The target is a nucleotidyltransferase from Thermoanaerobacterales: MSKKLAENLDIYEKEIEKLKNEIIKRFSPEKIILFGSCAEGEENLESDIDLCIIITTENKREMKMKIYEIEHDIPIDVVVYTPEEWEEHVQHKQSFAYLINTKGVVLYDRGEVLSRMV

The starting design is a 92-residue minibinder: MTKEEKLKKLKEVKRDEFKSIAIYRLFRFLIWMFKNMETVDAYDLIEYFKDNLSDDDYDLVSKALREIIEKSGSQILTFDQFIEFFLKIANA

Structure prediction before any mutation:
Amino acid sequence: MSKKLAENLDIYEKEIEKLKNEIIKRFSPEKIILFGSCAEGEENLESDIDLCIIITTENKREMKMKIYEIEHDIPIDVVVYTPEEWEEHVQHKQSFAYLINTKGVVLYDRGEVLSRMV
Amino acid sequence: MTKEEKLKKLKEVKRDEFKSIAIYRLFRFLIWMFKNMETVDAYDLIEYFKDNLSDDDYDLVSKALREIIEKSGSQILTFDQFIEFFLKIANA
């Protein structure tokens, strides 16, 4: 593994952590899942950070735009599901949600945090 | 060519080949889907397009995908059909 690849991983990890914390702080989502090339360890300097946000909202496009407004130095791409949509779509084995759920890396899960408090 | 080799070749297609950055990002998502899945539900994709693209981009990609699945008579998109879809949009 080259030195440049190791440096890219560090930059991406820091940006992902920043984005995760800002999304939690501003919007209180149910879950955040990293997917795509970053989740598979294949990122390079041209890679986007691909985030799936499961969150209660009456307007998914507006929520998506608010997330895009968070300051970021690496391009991001955002997919939003409501919890109800997520539970329905994730059961369909040929869907985008199913793939995100099975191949993504969960960055945050509100239910898991609450469970650990008990 | 293997599926993996075809996917690598598709990943080399540049942003400039697509009408918009939103469509470019969509096809990078689809490459990722087909890296991990043999077939994909086309109606699930069309629903995704509607929620995530501008009206003009939606009209372009949904029309192309519907034409492809209409010819096969199946709502299931195969990898070969994905390549056909990809090339139709990248040449549009």

The site centers on a hydrophobic patch formed by target F35, V79, F96, L99 and I100. Around it lie the target's acidic E40, E42, D48 and D77, a loop carrying H92, Q94 and S95, and a basic stretch of helix with K60, R61 and K64. The binder lays helix 2 across the patch, follows the target loop with a loop of its own, and reaches the basic stretch with helix 3. All structures and outcomes here are computed predictions, with no experimental check. Each variant is built on and compared with the baseline, the best design up to that point.

F29N is predicted to bind much more tightly than the starting design. The phenylalanine, on binder helix 2, rests against target F35, V79 and F96, but also against the charged D77. Asparagine keeps the F96 contact and hydrogen bonds to D77, which loses its salt bridge to binder R25. The likely explanation is that a carboxylate at the edge of the patch is better served by a hydrogen bond donor than by an aromatic ring. This variant becomes the baseline.

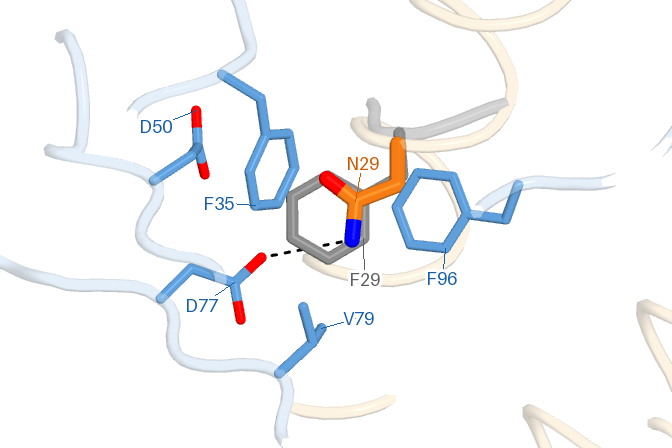
F29N is shown with target F35, D50, D77, V79 and F96, with the old side chain in gray, the new one in orange and target residues in blue. These views use one predicted model apiece and draw its polar contacts as dashes; some don't hold up in repeat predictions, and the text doesn't count them.

E47H, on helix 3, leaves predicted affinity about where it was. The glutamate hydrogen bonds to target H89, whereas the histidine finds no lasting partner. Binder D44 picks up a hydrogen bond to that same target residue, which may offset the loss. The baseline keeps E47.

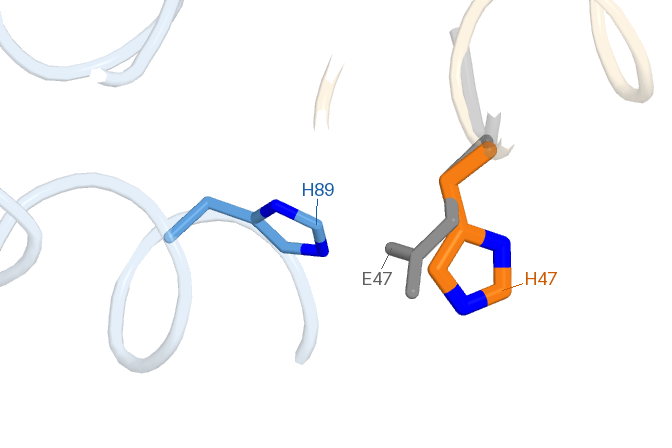
E47H is shown beside target H89.

D44P also makes little difference to the prediction. The aspartate, on helix 3, sits against target S95 and accepts a hydrogen bond from the backbone of F96, and proline retains only the S95 contact. Farther along the helix, binder Y48 trades target F96 for Y81, and binder N52 lets go of target K64. This helix seems able to rearrange its contacts at little cost, and the substitution is not kept.

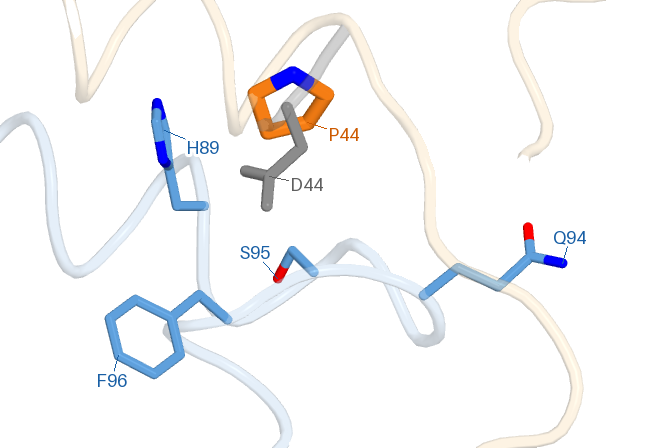
D44P is shown with target H89, Q94, S95 and F96.

With R25N, the design is expected to bind about as well as the baseline. From helix 2, the arginine forms a salt bridge with target D48, hydrogen bonds to Y68 and the I76 backbone, and lies against D77. Asparagine keeps only the last of these, but binder R28 now touches target D48 and pairs with D50 and D77. One basic residue apparently covers for another, and R25 stays.

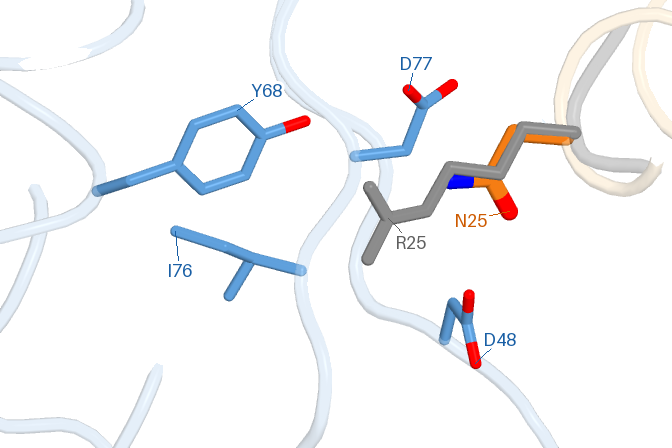
R25N is shown among target D48, Y68, I76 and D77.

R28K+I76Y comes out ahead in the prediction. On helix 2, R28 has no consistent partner in the baseline, while the lysine forms a salt bridge with target D48. In a binder loop, I76 only grazes target Q94, and the larger tyrosine settles against it. The backbone of binder K50 also gains a hydrogen bond to target R61, while binder W32 loses its packing against target E40. Either substitution could account for the gain, and both are carried forward.

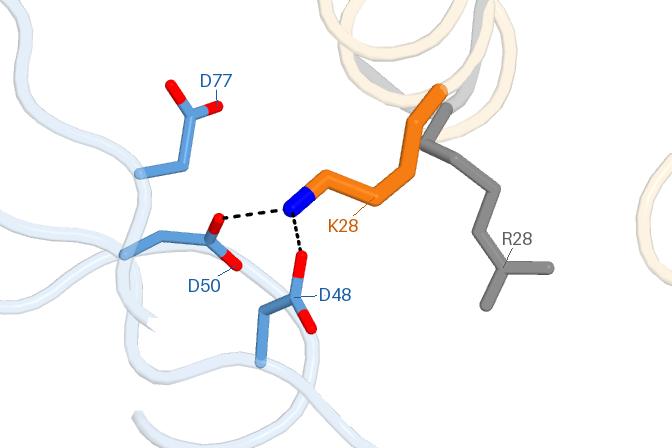
R28K is shown with target D48, D50 and D77.

N36D is computed to be roughly neutral. The asparagine, at the end of helix 2, hydrogen bonds to target E40 and contacts L99 and K103. Aspartate keeps only the K103 contact and puts a negative charge near E40. The nearby lysine may soften that repulsion. The baseline is unchanged.

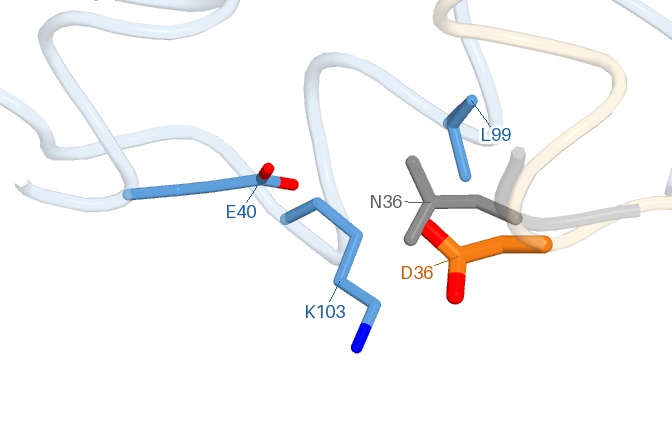
N36D is shown with target E40, L99 and K103.

Predicted affinity decreases sharply with D41L+D44A, and the pair is dropped. In the binder loop, leucine preserves the packing against target H92 and Q94 and the backbone pairing with Q94, but loses the hydrogen bond to H92. Alanine still touches target S95 but cannot bond to the F96 backbone. Since D44P gives up that same bond with little effect, suspicion falls on position 41, or on losing both polar contacts together.

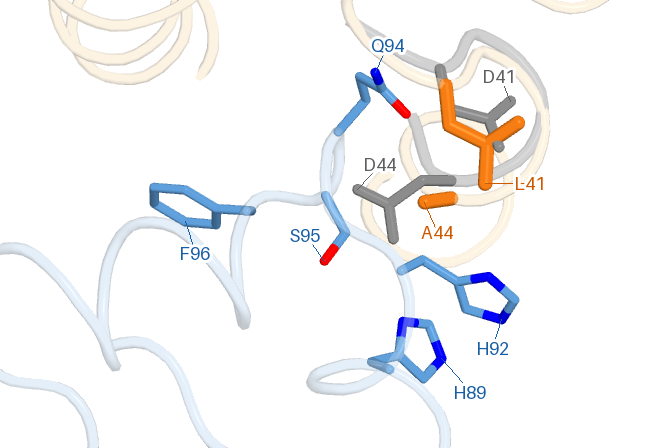
D41L+D44A is shown with target H89, H92, Q94, S95 and F96.

D41H+N52F is expected to be a far weaker binder and is set aside. It replaces the aspartate that bonds to target H92 and the helix 3 asparagine that bonds to target K64. The variant cannot be placed reliably on the target, so there are no new contacts to interpret. The result fits a need for binder D41, although the phenylalanine could also be responsible.

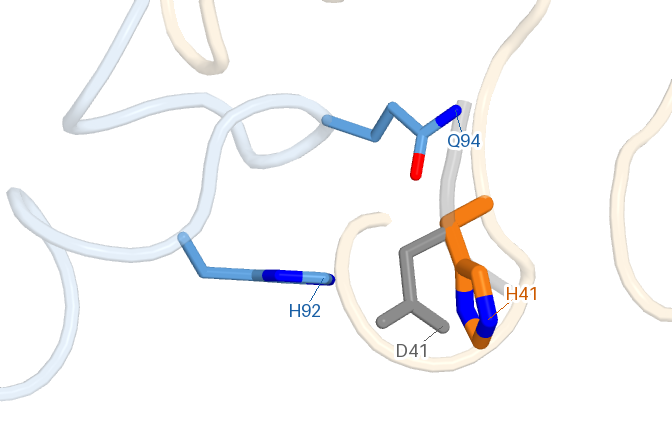
D41H is shown near target H92 and Q94, with the variant laid onto the earlier design's pose.

M37F comes out behind in the prediction. The methionine, in the loop after helix 2, lies against target Q94 and L99. Phenylalanine keeps both and adds target Y98, but binder D41 loses its packing against Q94. The rigid ring may disturb the fit between the two loops by more than the added contact is worth. M37 remains.

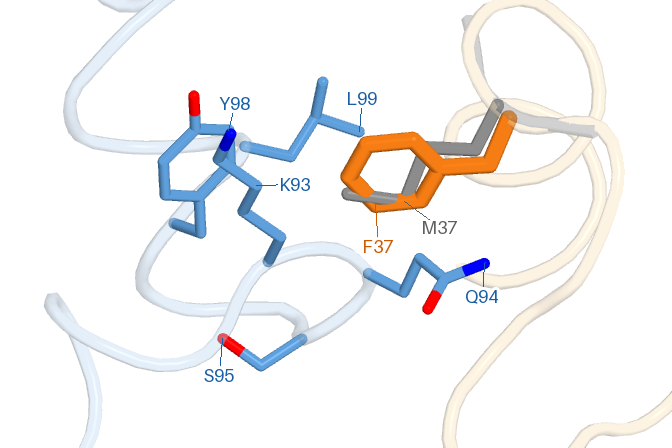
M37F is shown with target K93, Q94, S95, Y98 and L99.

E47I+L53H is about level with the baseline in predicted affinity. Isoleucine reduces the hydrogen bond with target H89 to a glancing contact. Just past helix 3, the backbone of binder L53 bonds to target R61, whereas the histidine only brushes R61 and K64. Binder K50 and D51 also lose their polar links to target R61 and K60, while binder N52 gains packing against K60. These polar contacts appear to contribute little on balance, and neither substitution is retained.

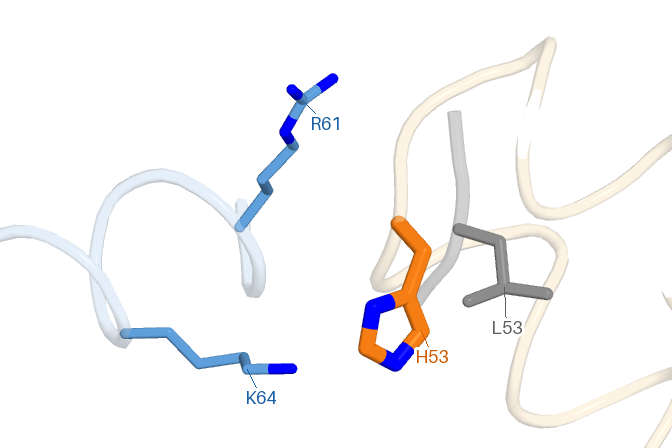
L53H is shown beside target R61 and K64.

Y76R is predicted to bind more weakly, so the tyrosine stays. Its ring lies against target Q94, and arginine exchanges that packing for a hydrogen bond to the same residue. A hydrogen bond from a long, flexible side chain, made in competition with water, is probably worth less here than a flat surface covering the glutamine.

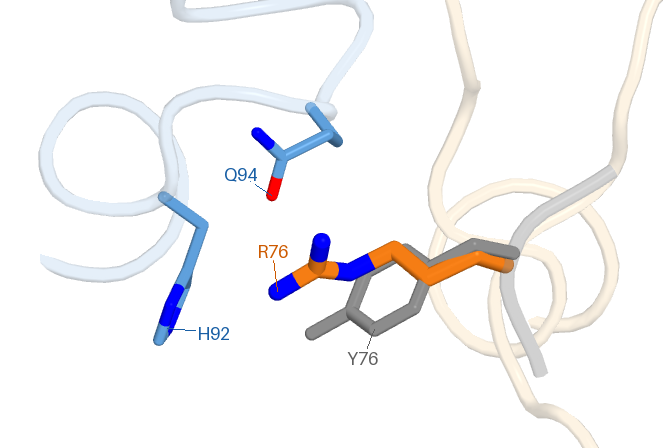
Y76R is shown with target H92 and Q94.

K35R+D51Y is computed to be unfavorable and is not adopted. On helix 2, arginine reproduces the lysine's salt bridges to target E40 and E42. On helix 3, tyrosine still touches target K60 and removes a negative charge from near target E85, but it forfeits the salt bridge to K60. That loss is the visible suspect, yet the same bridge disappears in E47I+L53H without a penalty, so the contacts do not settle the cause.

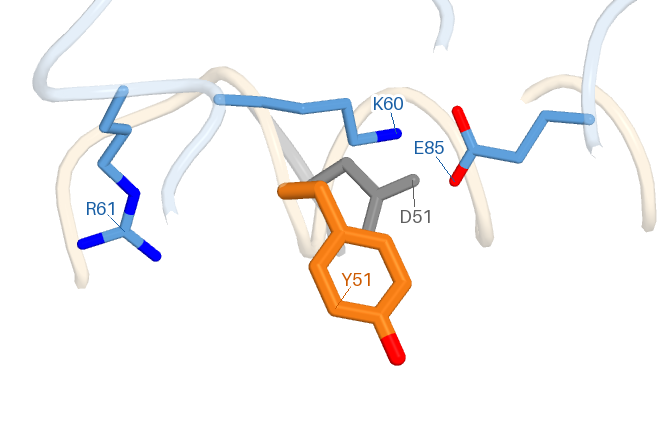
D51Y is shown with target K60, R61 and E85.

With M33R, predicted affinity decreases by a large margin. The methionine projects from helix 2 onto target F96 and L99. Arginine touches the same residues, but presumably pays heavily for bringing a charge onto a hydrophobic surface. Binder N29 also loses its hydrogen bond to target D77, binder E47 its bond to target H89, and binder Y48 its contact with target V79. A new salt bridge from binder K14 to target E46 is evidently not enough to compensate, and M33 is kept.

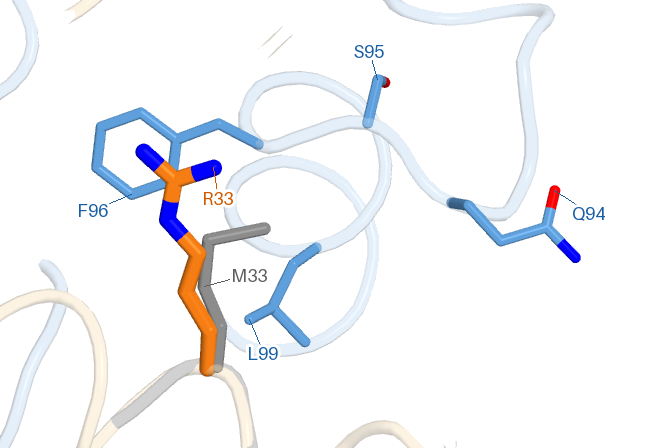
M33R is shown with target Q94, S95, F96 and L99.

N36K+D44H comes out neither ahead nor behind in the prediction. Lysine turns the hydrogen bond with target E40 into a salt bridge, but binder K35 loses its own bridge to that glutamate. Histidine leaves target S95 and F96 to hydrogen bond with E88 and rest against H89 and H92. Both look like exchanges of one interaction for another, and the baseline stands.

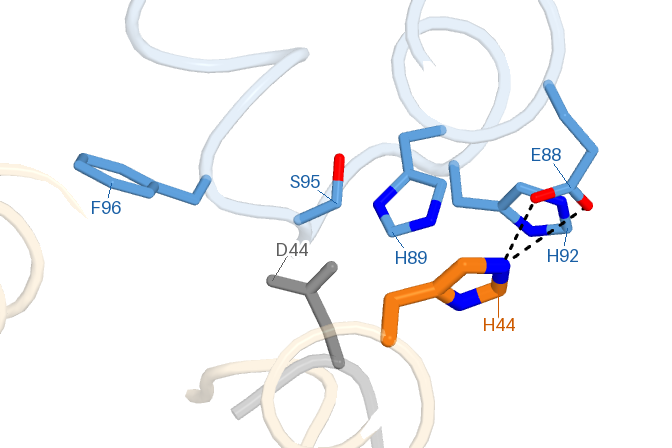
D44H is shown among target E88, H89, H92, S95 and F96.

N36R+V40D is predicted to bind far more weakly and is discarded. In the baseline, binder N36 contacts target E40, L99 and K103, while V40 in the binder loop only skims target Q94. The variant has no dependable modelled position, so its contacts offer no explanation. Position 36 accepts both aspartate and lysine in other variants, which suggests that the new charge at 40, next to binder D41, may be the trouble, though it is not tested alone.

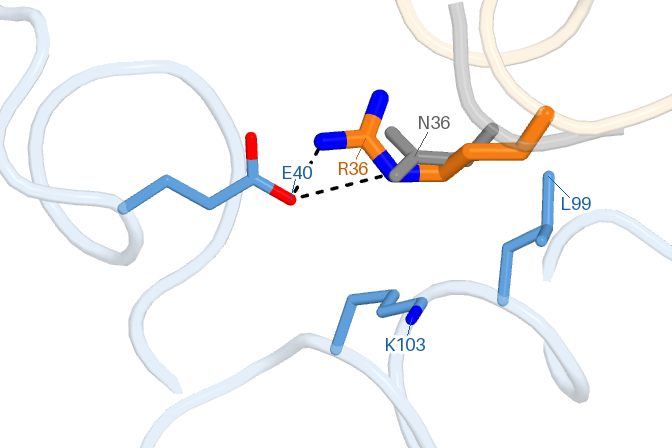
N36R is shown with target E40, L99 and K103.

Predicted affinity increases with N36Y+F49A, which becomes the baseline. Tyrosine preserves the hydrogen bond to target E40 and the contacts with L99 and K103, and adds packing against E40. On helix 3, F49 has no persistent target contact, and alanine just reaches target R61. Elsewhere, binder K14 pairs with target E46 and binder Y76 extends onto target H92. The tyrosine may cover the rim of the patch better, or the alanine may let helix 3 settle differently, and the pair does not separate these effects.

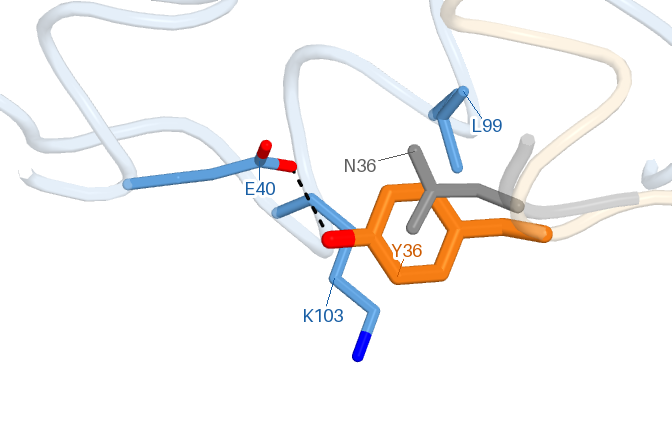
N36Y is shown with target E40, L99 and K103.

The best design overall carries R28K+F29N+N36Y+F49A+I76Y and is expected to be a much stronger binder than the starting design: MTKEEKLKKLKEVKRDEFKSIAIYRLFKNLIWMFKYMETVDAYDLIEYAKDNLSDDDYDLVSKALREIIEKSGSQYLTFDQFIEFFLKIANA

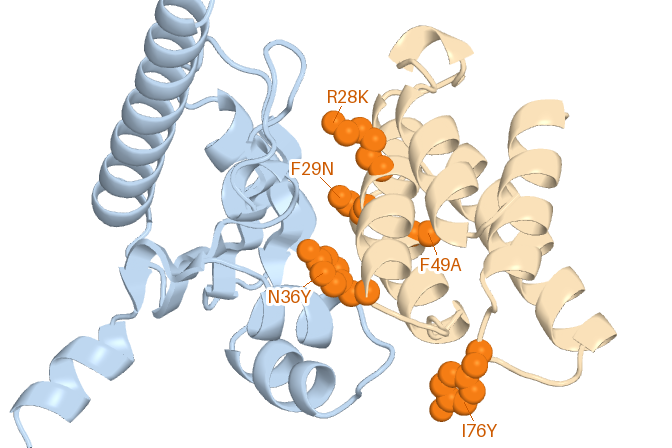
The whole final complex is shown with the target in pale blue, the binder in pale orange and the side chains that differ from the start as orange spheres.

The predictions favor a binder whose helix 2 is hydrophobic over the target's patch and polar where it meets the surrounding carboxylates. Binder W32, which is never varied, and M33 cover the surface around target F96 and L99. Position 29 does far better as an asparagine bonding to target D77 than as a phenylalanine, the clearest gain from a single substitution. Binder K28 and K35 meet target D48, E40 and E42 with positive charge, and Y36 combines packing with a hydrogen bond, though K28 and Y36 each come out ahead only as half of a pair.

Against the target loop at H92 and Q94, the favored binder residues are a flexible methionine at 37, an aspartate at 41 and an aromatic ring at 76. Binder positions 25, 44, 47 and 53 tolerate at least some change. The predictions argue against a positive charge at 33, a phenyl ring at 29 or 37, and arginine at 76. On the less direct evidence of paired substitutions, they also discourage replacing D41, placing an acid at 40, or combining K35R with D51Y.